The target is caspase recruitment domain-containing protein 16, isoform X1, from geckos (Gekkota).

Target sequence: MADTKLREVRTQFVAKVNKAVIYGVLDDLQEEQVLNEAETEEVKQQSTLTQEQARMLIDGVRRKGPSASLIAIKCLCSRDAFLAEELGLKAFLAEPQGHQTKILPEPLLHIQKNAPTMMHD

Starting nanobody: QVQLVESGGGLVQAGGSLRLSCAASGRTDLILANGWFRQAQGKEREFVATIPVHDGNTYYTNSVKGRFTISRDDATNTVYLQMNSLKPEDTAIYYCAAQVELTKRPLSDPGAYDYWGQGTQVTVSS

Computed backbone of the complex, before any changes:
Amino acid sequence: MADTKLREVRTQFVAKVNKAVIYGVLDDLQEEQVLNEAETEEVKQQSTLTQEQARMLIDGVRRKGPSASLIAIKCLCSRDAFLAEELGLKAFLAEPQGHQTKILPEPLLHIQKNAPTMMHD
Amino acid sequence: QVQLVESGGGLVQAGGSLRLSCAASGRTDLILANGWFRQAQGKEREFVATIPVHDGNTYYTNSVKGRFTISRDDATNTVYLQMNSLKPEDTAIYYCAAQVELTKRPLSDPGAYDYWGQGTQVTVSS
């Protein structure tokens, strides 16, 4: 799904992304081990044109599959929230899917006795 | 966005085995990593195992290496913890967890995870 979403937004991403955001996303993807150093350098060095670097980034991530593409979407949302909103990437992340009746609140407890439970939501 | 339900806990004799399951529902496509944690009575919750979705590697706390195996079945959105050679020290409530948001925290930190199950009790008798 995430790789399909990147395919859908590719043309607008390439047209609108700036180089600072590309480099920031490359750094994030390397930290997340989605891209290695050689792959990151290839995007930076094979062309100095921003649109070519954008093509290499988005196409390289898509080829790595849905999980890598999801990480890249989250990185882009963090690095350029305005572009991510315009591309519909924030809406994609917020879309509901089928789900069970909701749980939690709480804590649990550990009232569980004595120690708090690390519960979210 | 994500709900997690553990099952498979129970009472077992030392040396025995159990398999825990964690069924995920909702936006399971947003999960970046799954983890198992445990909390013994009177102790802090501790890391047991984690499996990041994108690289497929598995990581374990030292006391369970070689005995426990974390795995994921993408077709059923279920994460497993196979626990072999169980010891009384493994007695705890076991929690499954899901990371959805990117974080700088290591995956051994409970704070790296955004959704948690309610827990399942594992009791290992001597």

All structures and effects below are computed, so treat them as plausible predictions that no experiment has checked.

The first design combines Ile31Thr and Val53His, and its affinity probably rises above that of the starting nanobody. Before and after, binder positions 31 and 53 only graze target Leu70 and Ser67, respectively. The pose shifts, bringing binder His54 against Ser67 and taking binder Leu102 off target Cys75. That resettling may explain the gain, though neither mutation can be credited alone. This becomes the incumbent, the design to build on and beat.

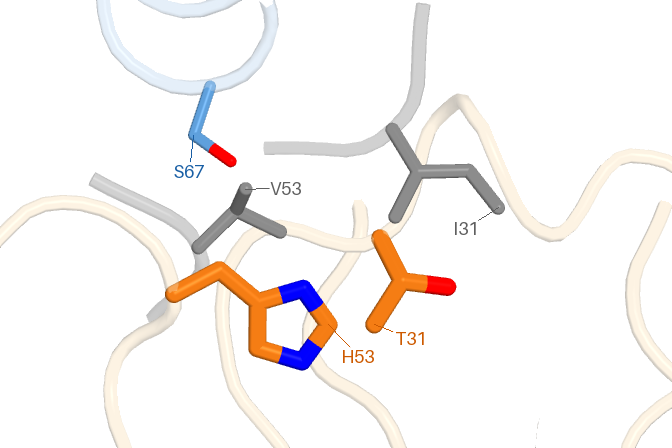
Ile31Thr and Val53His, with old side chains in gray, new ones in orange and target Ser67 in blue. Throughout, dashed lines are the polar contacts of just the one model drawn; only those that persist from model to model count as bonds in the text.

According to the structural model, adding Arg27Gln, Leu32Phe and Asp109Tyr greatly decreases binding. Binder Arg27 had hydrogen-bonded to the backbone of target Phe92 and Glu95, binder Leu32 had rested against target Leu70 and Lys74, and binder Asp109 had no stable contact. The variant cannot be placed reliably, so shorter reach at 27 and crowding at 32 are only guesses.

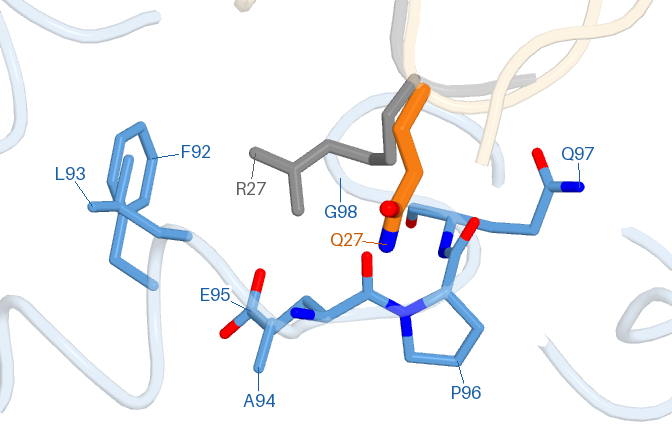
Arg27Gln beside target Phe92 through Gly98, with the variant overlaid on the earlier pose.

Carrying His53Tyr and Val100Glu, the binder is predicted to be severely impaired relative to the incumbent. Binder position 53 still skims target Ser67, and position 100 keeps its backbone hydrogen bond to target Lys74. Glutamate near lysine sounds attractive, but no salt bridge appears. The shifted pose even brings binder Leu32 and Leu102 against target Ile71, so the contacts leave the loss unexplained.

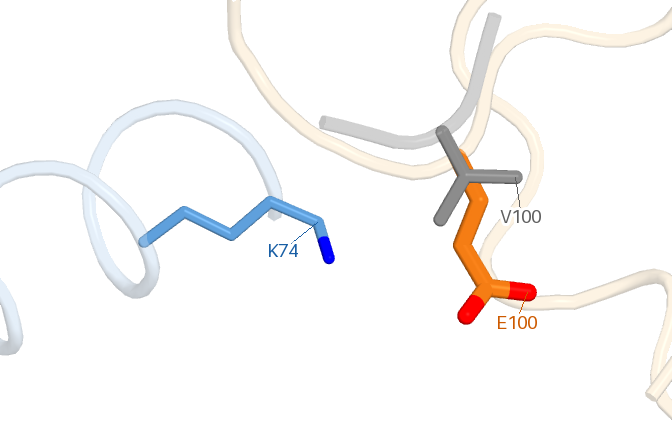
Val100Glu beside target Lys74.

With the reversion His53Val, the binder is expected to bind worse than the incumbent. Valine sits more snugly against target Ser67, but the pose moves and binder Arg27 stops packing against target Glu95. Since binder Thr31 stays, this isolates a benefit from His53, perhaps through how it seats the rest of the nanobody.

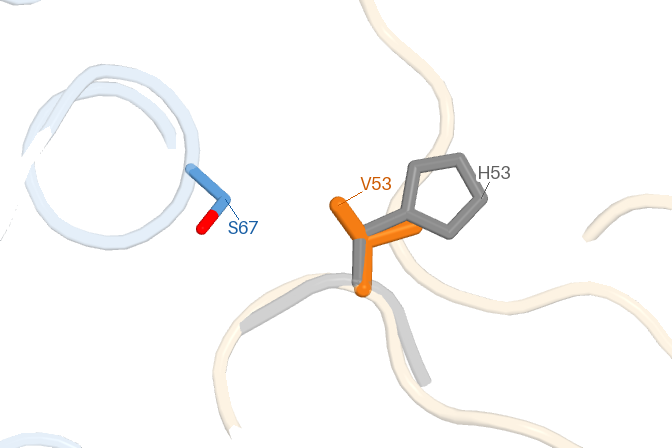
His53Val beside target Ser67.

The affinity of the design with Asp29Ser and Leu102Phe probably sinks far below the incumbent's. Binder Asp29 had only brushed target Met1, Leu70 and Phe92, whereas Leu102, in CDR3, had lain against target Glu32 and Lys74. A rigid aromatic ring may not fit there, but with paired mutations and no trustworthy pose, the cause stays open.

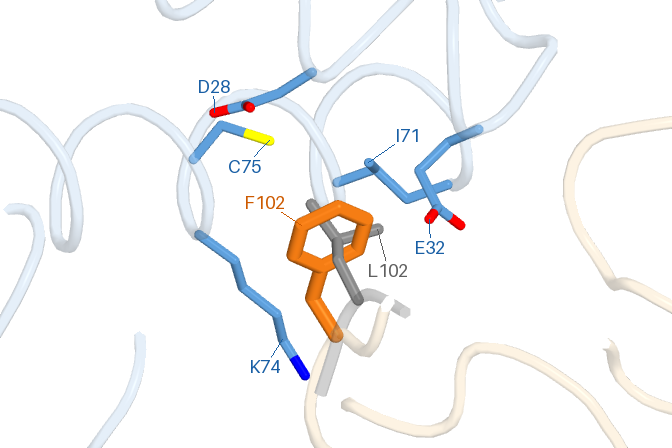
Leu102Phe with target Asp28, Glu32, Ile71, Lys74 and Cys75.

The structural model indicates that Pro52Lys increases binding. Proline at this CDR2 position made no lasting contact, while lysine hydrogen-bonds to target Gln33 in an adjusted pose. A long, flexible donor plausibly suits that polar loop residue, and removing proline may also relax the binder's backbone. Lys52 is carried forward in the new incumbent.

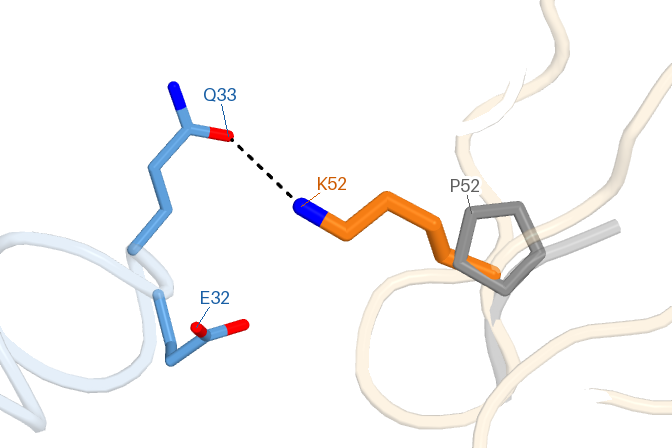
Pro52Lys beside target Glu32 and Gln33.

Carrying Lys104Tyr, the binder is impaired in predicted binding relative to the incumbent. Binder Lys104 formed a salt bridge with target Glu31 in the starting design, but by now only grazes it. Tyrosine finds no steady partner, and the pose shifts. Losing a loose attraction to this acidic part of the target could be the cost.

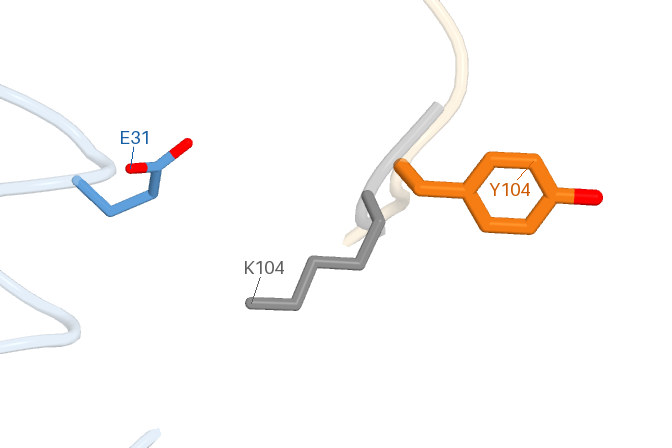
Lys104Tyr near target Glu31.

With Asp55Asn, the binder is expected to bind much like the incumbent. Either side chain makes only glancing contact with target Gln33, which suggests that the negative charge at this CDR2 position matters little. The incumbent keeps Asp55.

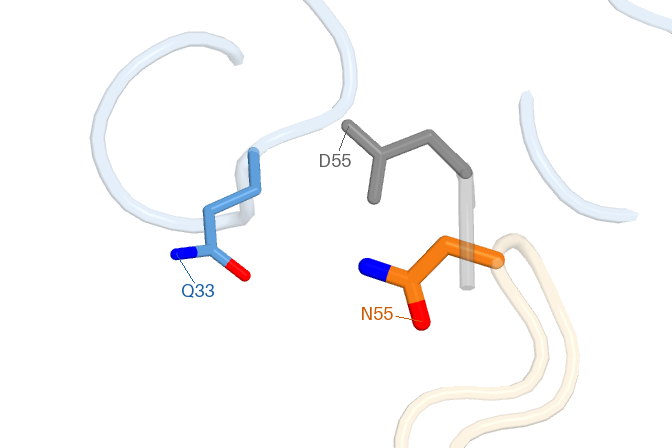
Asp55Asn near target Gln33.

Pair Arg27Met with Asn57Gln and affinity probably falls far below the incumbent's. Methionine lies against target Ala94 and Pro96, but cannot donate the hydrogen bonds that arginine made to the backbone of target Phe92 and Glu95. Binder Asp29 picks up target Gln97 as the pose moves. Position 57 has no stable contact either way, making the lost arginine the likelier cause, though it is not isolated.

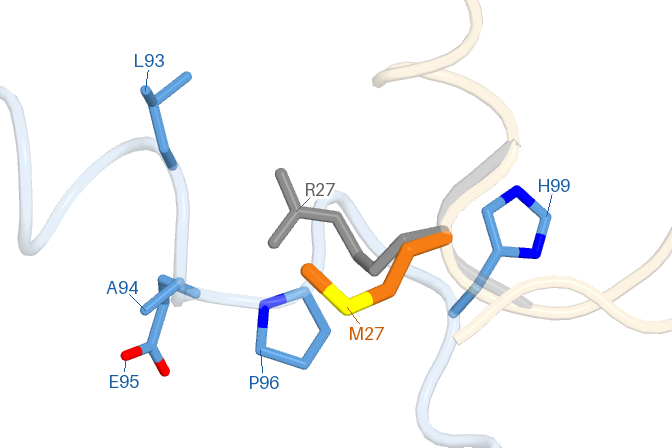
Arg27Met with target Leu93 through Pro96 and His99, the old binder overlaid on the new pose.

According to the structural model, Leu102Ala sharply decreases binding. Leucine packed against target Glu32 and Lys74, whereas alanine holds neither, and a new contact between binder Arg27 and target Gly98 does not compensate. These charged helix residues have hydrocarbon stems, and leucine is probably long enough to cover them where a methyl group is not.

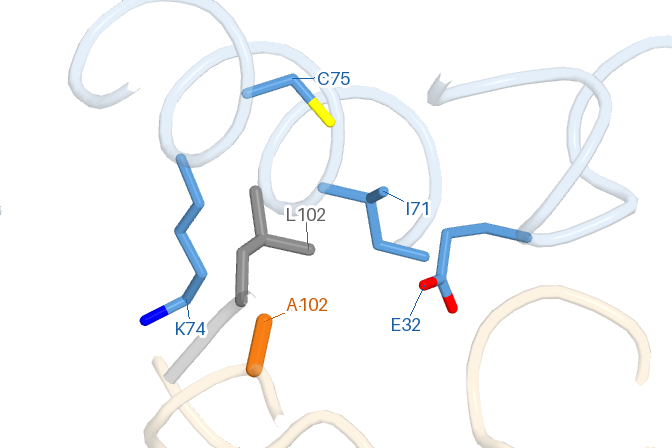
Leu102Ala with target Glu32, Ile71, Lys74 and Cys75.

Carrying Arg27Tyr and Leu30Thr, the binder is heavily impaired in modelled binding compared with the incumbent. Tyrosine leans on target Pro96 without replacing arginine's backbone hydrogen bonds. The smaller, polar threonine trades leucine's packing against target Leu93 for light touches there and at Leu70, Lys74 and Gln97. Either CDR1 loss could be responsible.

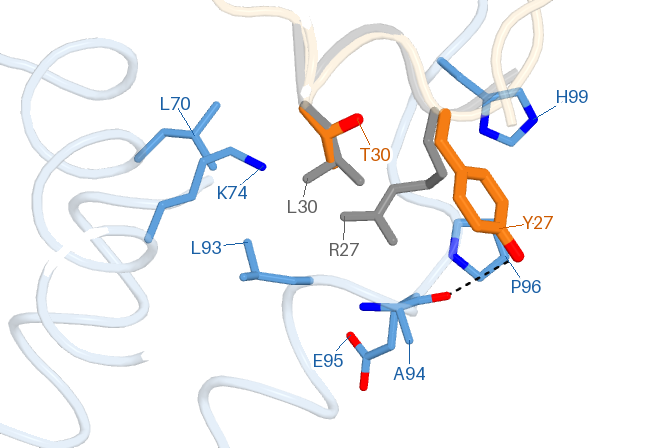
Arg27Tyr and Leu30Thr with target residues including Leu70, Leu93 and Pro96, the old binder overlaid on the new pose.

With Gly26Leu, Thr31Ile and Asp55Asn, the binder is predicted to bind better than the incumbent. Leucine keeps glycine's faint contact with target Gln97 and also brushes His99, while binder positions 31 and 55 still skim target Leu70 and Gln33. In the shifted pose, binder His54 gains packing against Gln33 and binder Leu30 loses it against target Leu93. Asp55Asn was neutral alone, which hints at the CDR1 mutations or a combined effect. All three pass into the new incumbent.

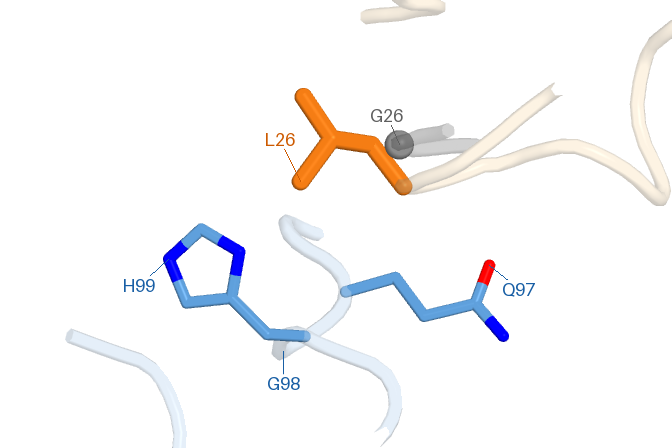
Gly26Leu beside target Gln97, Gly98 and His99.

The affinity of the His53Leu and His54Tyr design probably drops below the incumbent's. Binder His54 had hydrogen-bonded to the backbone of target Glu32 while nestling among Gln33, Val34, Ser67 and Ile71. Tyrosine bonds to the Val34 backbone instead and contacts target Val34, Ser67 and Ala68. The larger ring may fit this spot less well, although replacing His53 could also contribute, even with leucine still grazing Ser67.

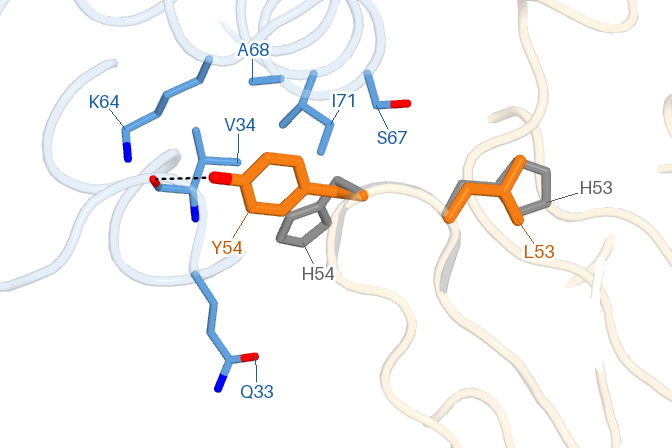
His53Leu and His54Tyr with target residues including Gln33, Val34, Ser67 and Ile71, the old binder overlaid on the new pose.

In the structural model, His53Thr with Thr103Tyr greatly decreases binding. Binder position 53 remains in light contact with target Ser67, while position 103 loses its slight touch on target Glu32. The pose changes, and binder His54 no longer packs against target Gln33. Disturbed seating of CDR2 is plausible, but these modest changes do not fully explain so large a drop.

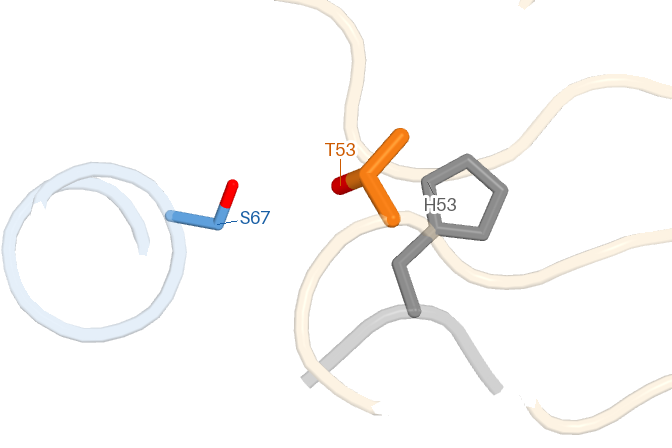
His53Thr beside target Ser67.

Carrying Lys104Gly, the binder is predicted to be impaired relative to the incumbent. Neither residue has a steady target contact, yet the pose moves and binder Leu102 comes off target Lys74. Glycine may loosen CDR3, but tyrosine also fared worse here, so the missing positive charge is an explanation that would cover both.

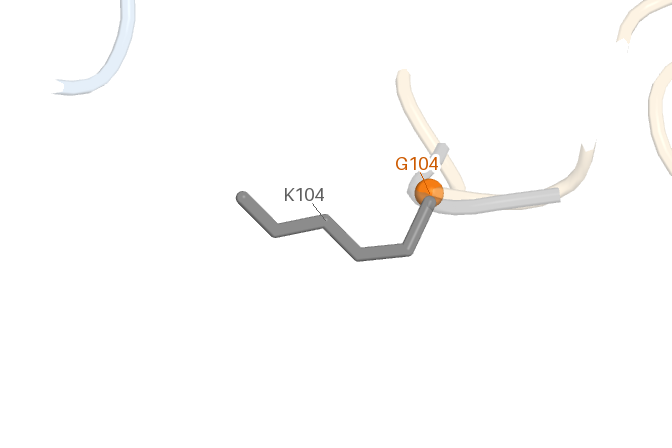
Lys104Gly, with the old binder overlaid on the new pose and no target residue near enough to draw.

With Leu26Ala and Tyr59Gly, the binder is expected to bind about as well as the incumbent. Alanine settles against target Gln97, where leucine only brushed Gln97 and His99, and binder position 59 gives up a marginal contact with target Gln33. Neither large side chain seems essential, though opposing effects could cancel. The incumbent stays.

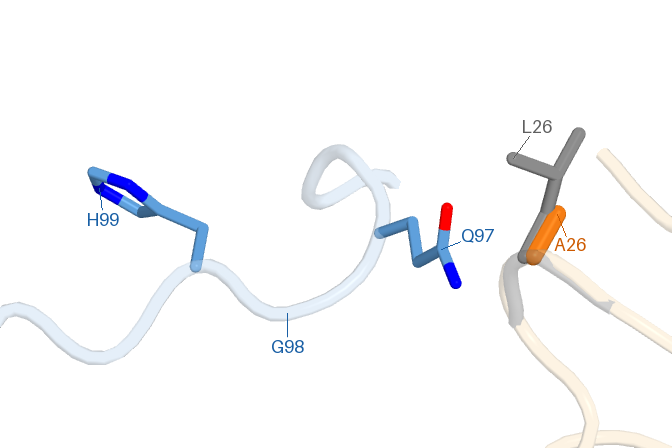
Leu26Ala beside target Gln97, Gly98 and His99.

The best design overall carries Gly26Leu, Pro52Lys, Val53His and Asp55Asn, with position 31 back to isoleucine. It is predicted to bind far better than the starting nanobody, and its interface is modelled with confidence.

Final sequence: QVQLVESGGGLVQAGGSLRLSCAASLRTDLILANGWFRQAQGKEREFVATIKHHNGNTYYTNSVKGRFTISRDDATNTVYLQMNSLKPEDTAIYYCAAQVELTKRPLSDPGAYDYWGQGTQVTVSS

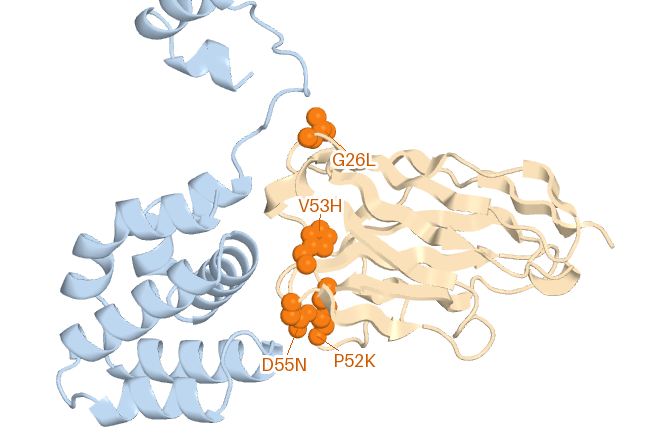
The whole final complex, with the target in pale blue, the binder in pale orange and side chains that differ from the start as orange spheres.

Against this target, the predictions favor a binder that hydrogen-bonds to exposed backbone and covers the neighboring helices with medium-sized side chains. In CDR1, that means a long donor, Arg27, for the backbone of target Phe92 and Glu95, and an aliphatic Leu32 against target Leu70 and Lys74. Framework Gln1 adds a hydrogen bond to the backbone of target Leu93. In CDR2, the compact polar ring of His54 bonds to the backbone of target Glu32 and fits among Gln33, Val34, Ser67 and Ile71. In CDR3, Leu102 covers target Glu32 and Lys74, while the Val100 backbone bonds to that same lysine.

Around this core, the predictions prefer binder Lys52, His53 and Lys104, although none holds a firm contact in the final complex. Positions 26 and 55 look more tolerant. They disfavor shrinking Leu102 and, with less certainty because other mutations came along, replacing Arg27, putting glutamate at 100, or introducing larger aromatics at 32, 54 or 102.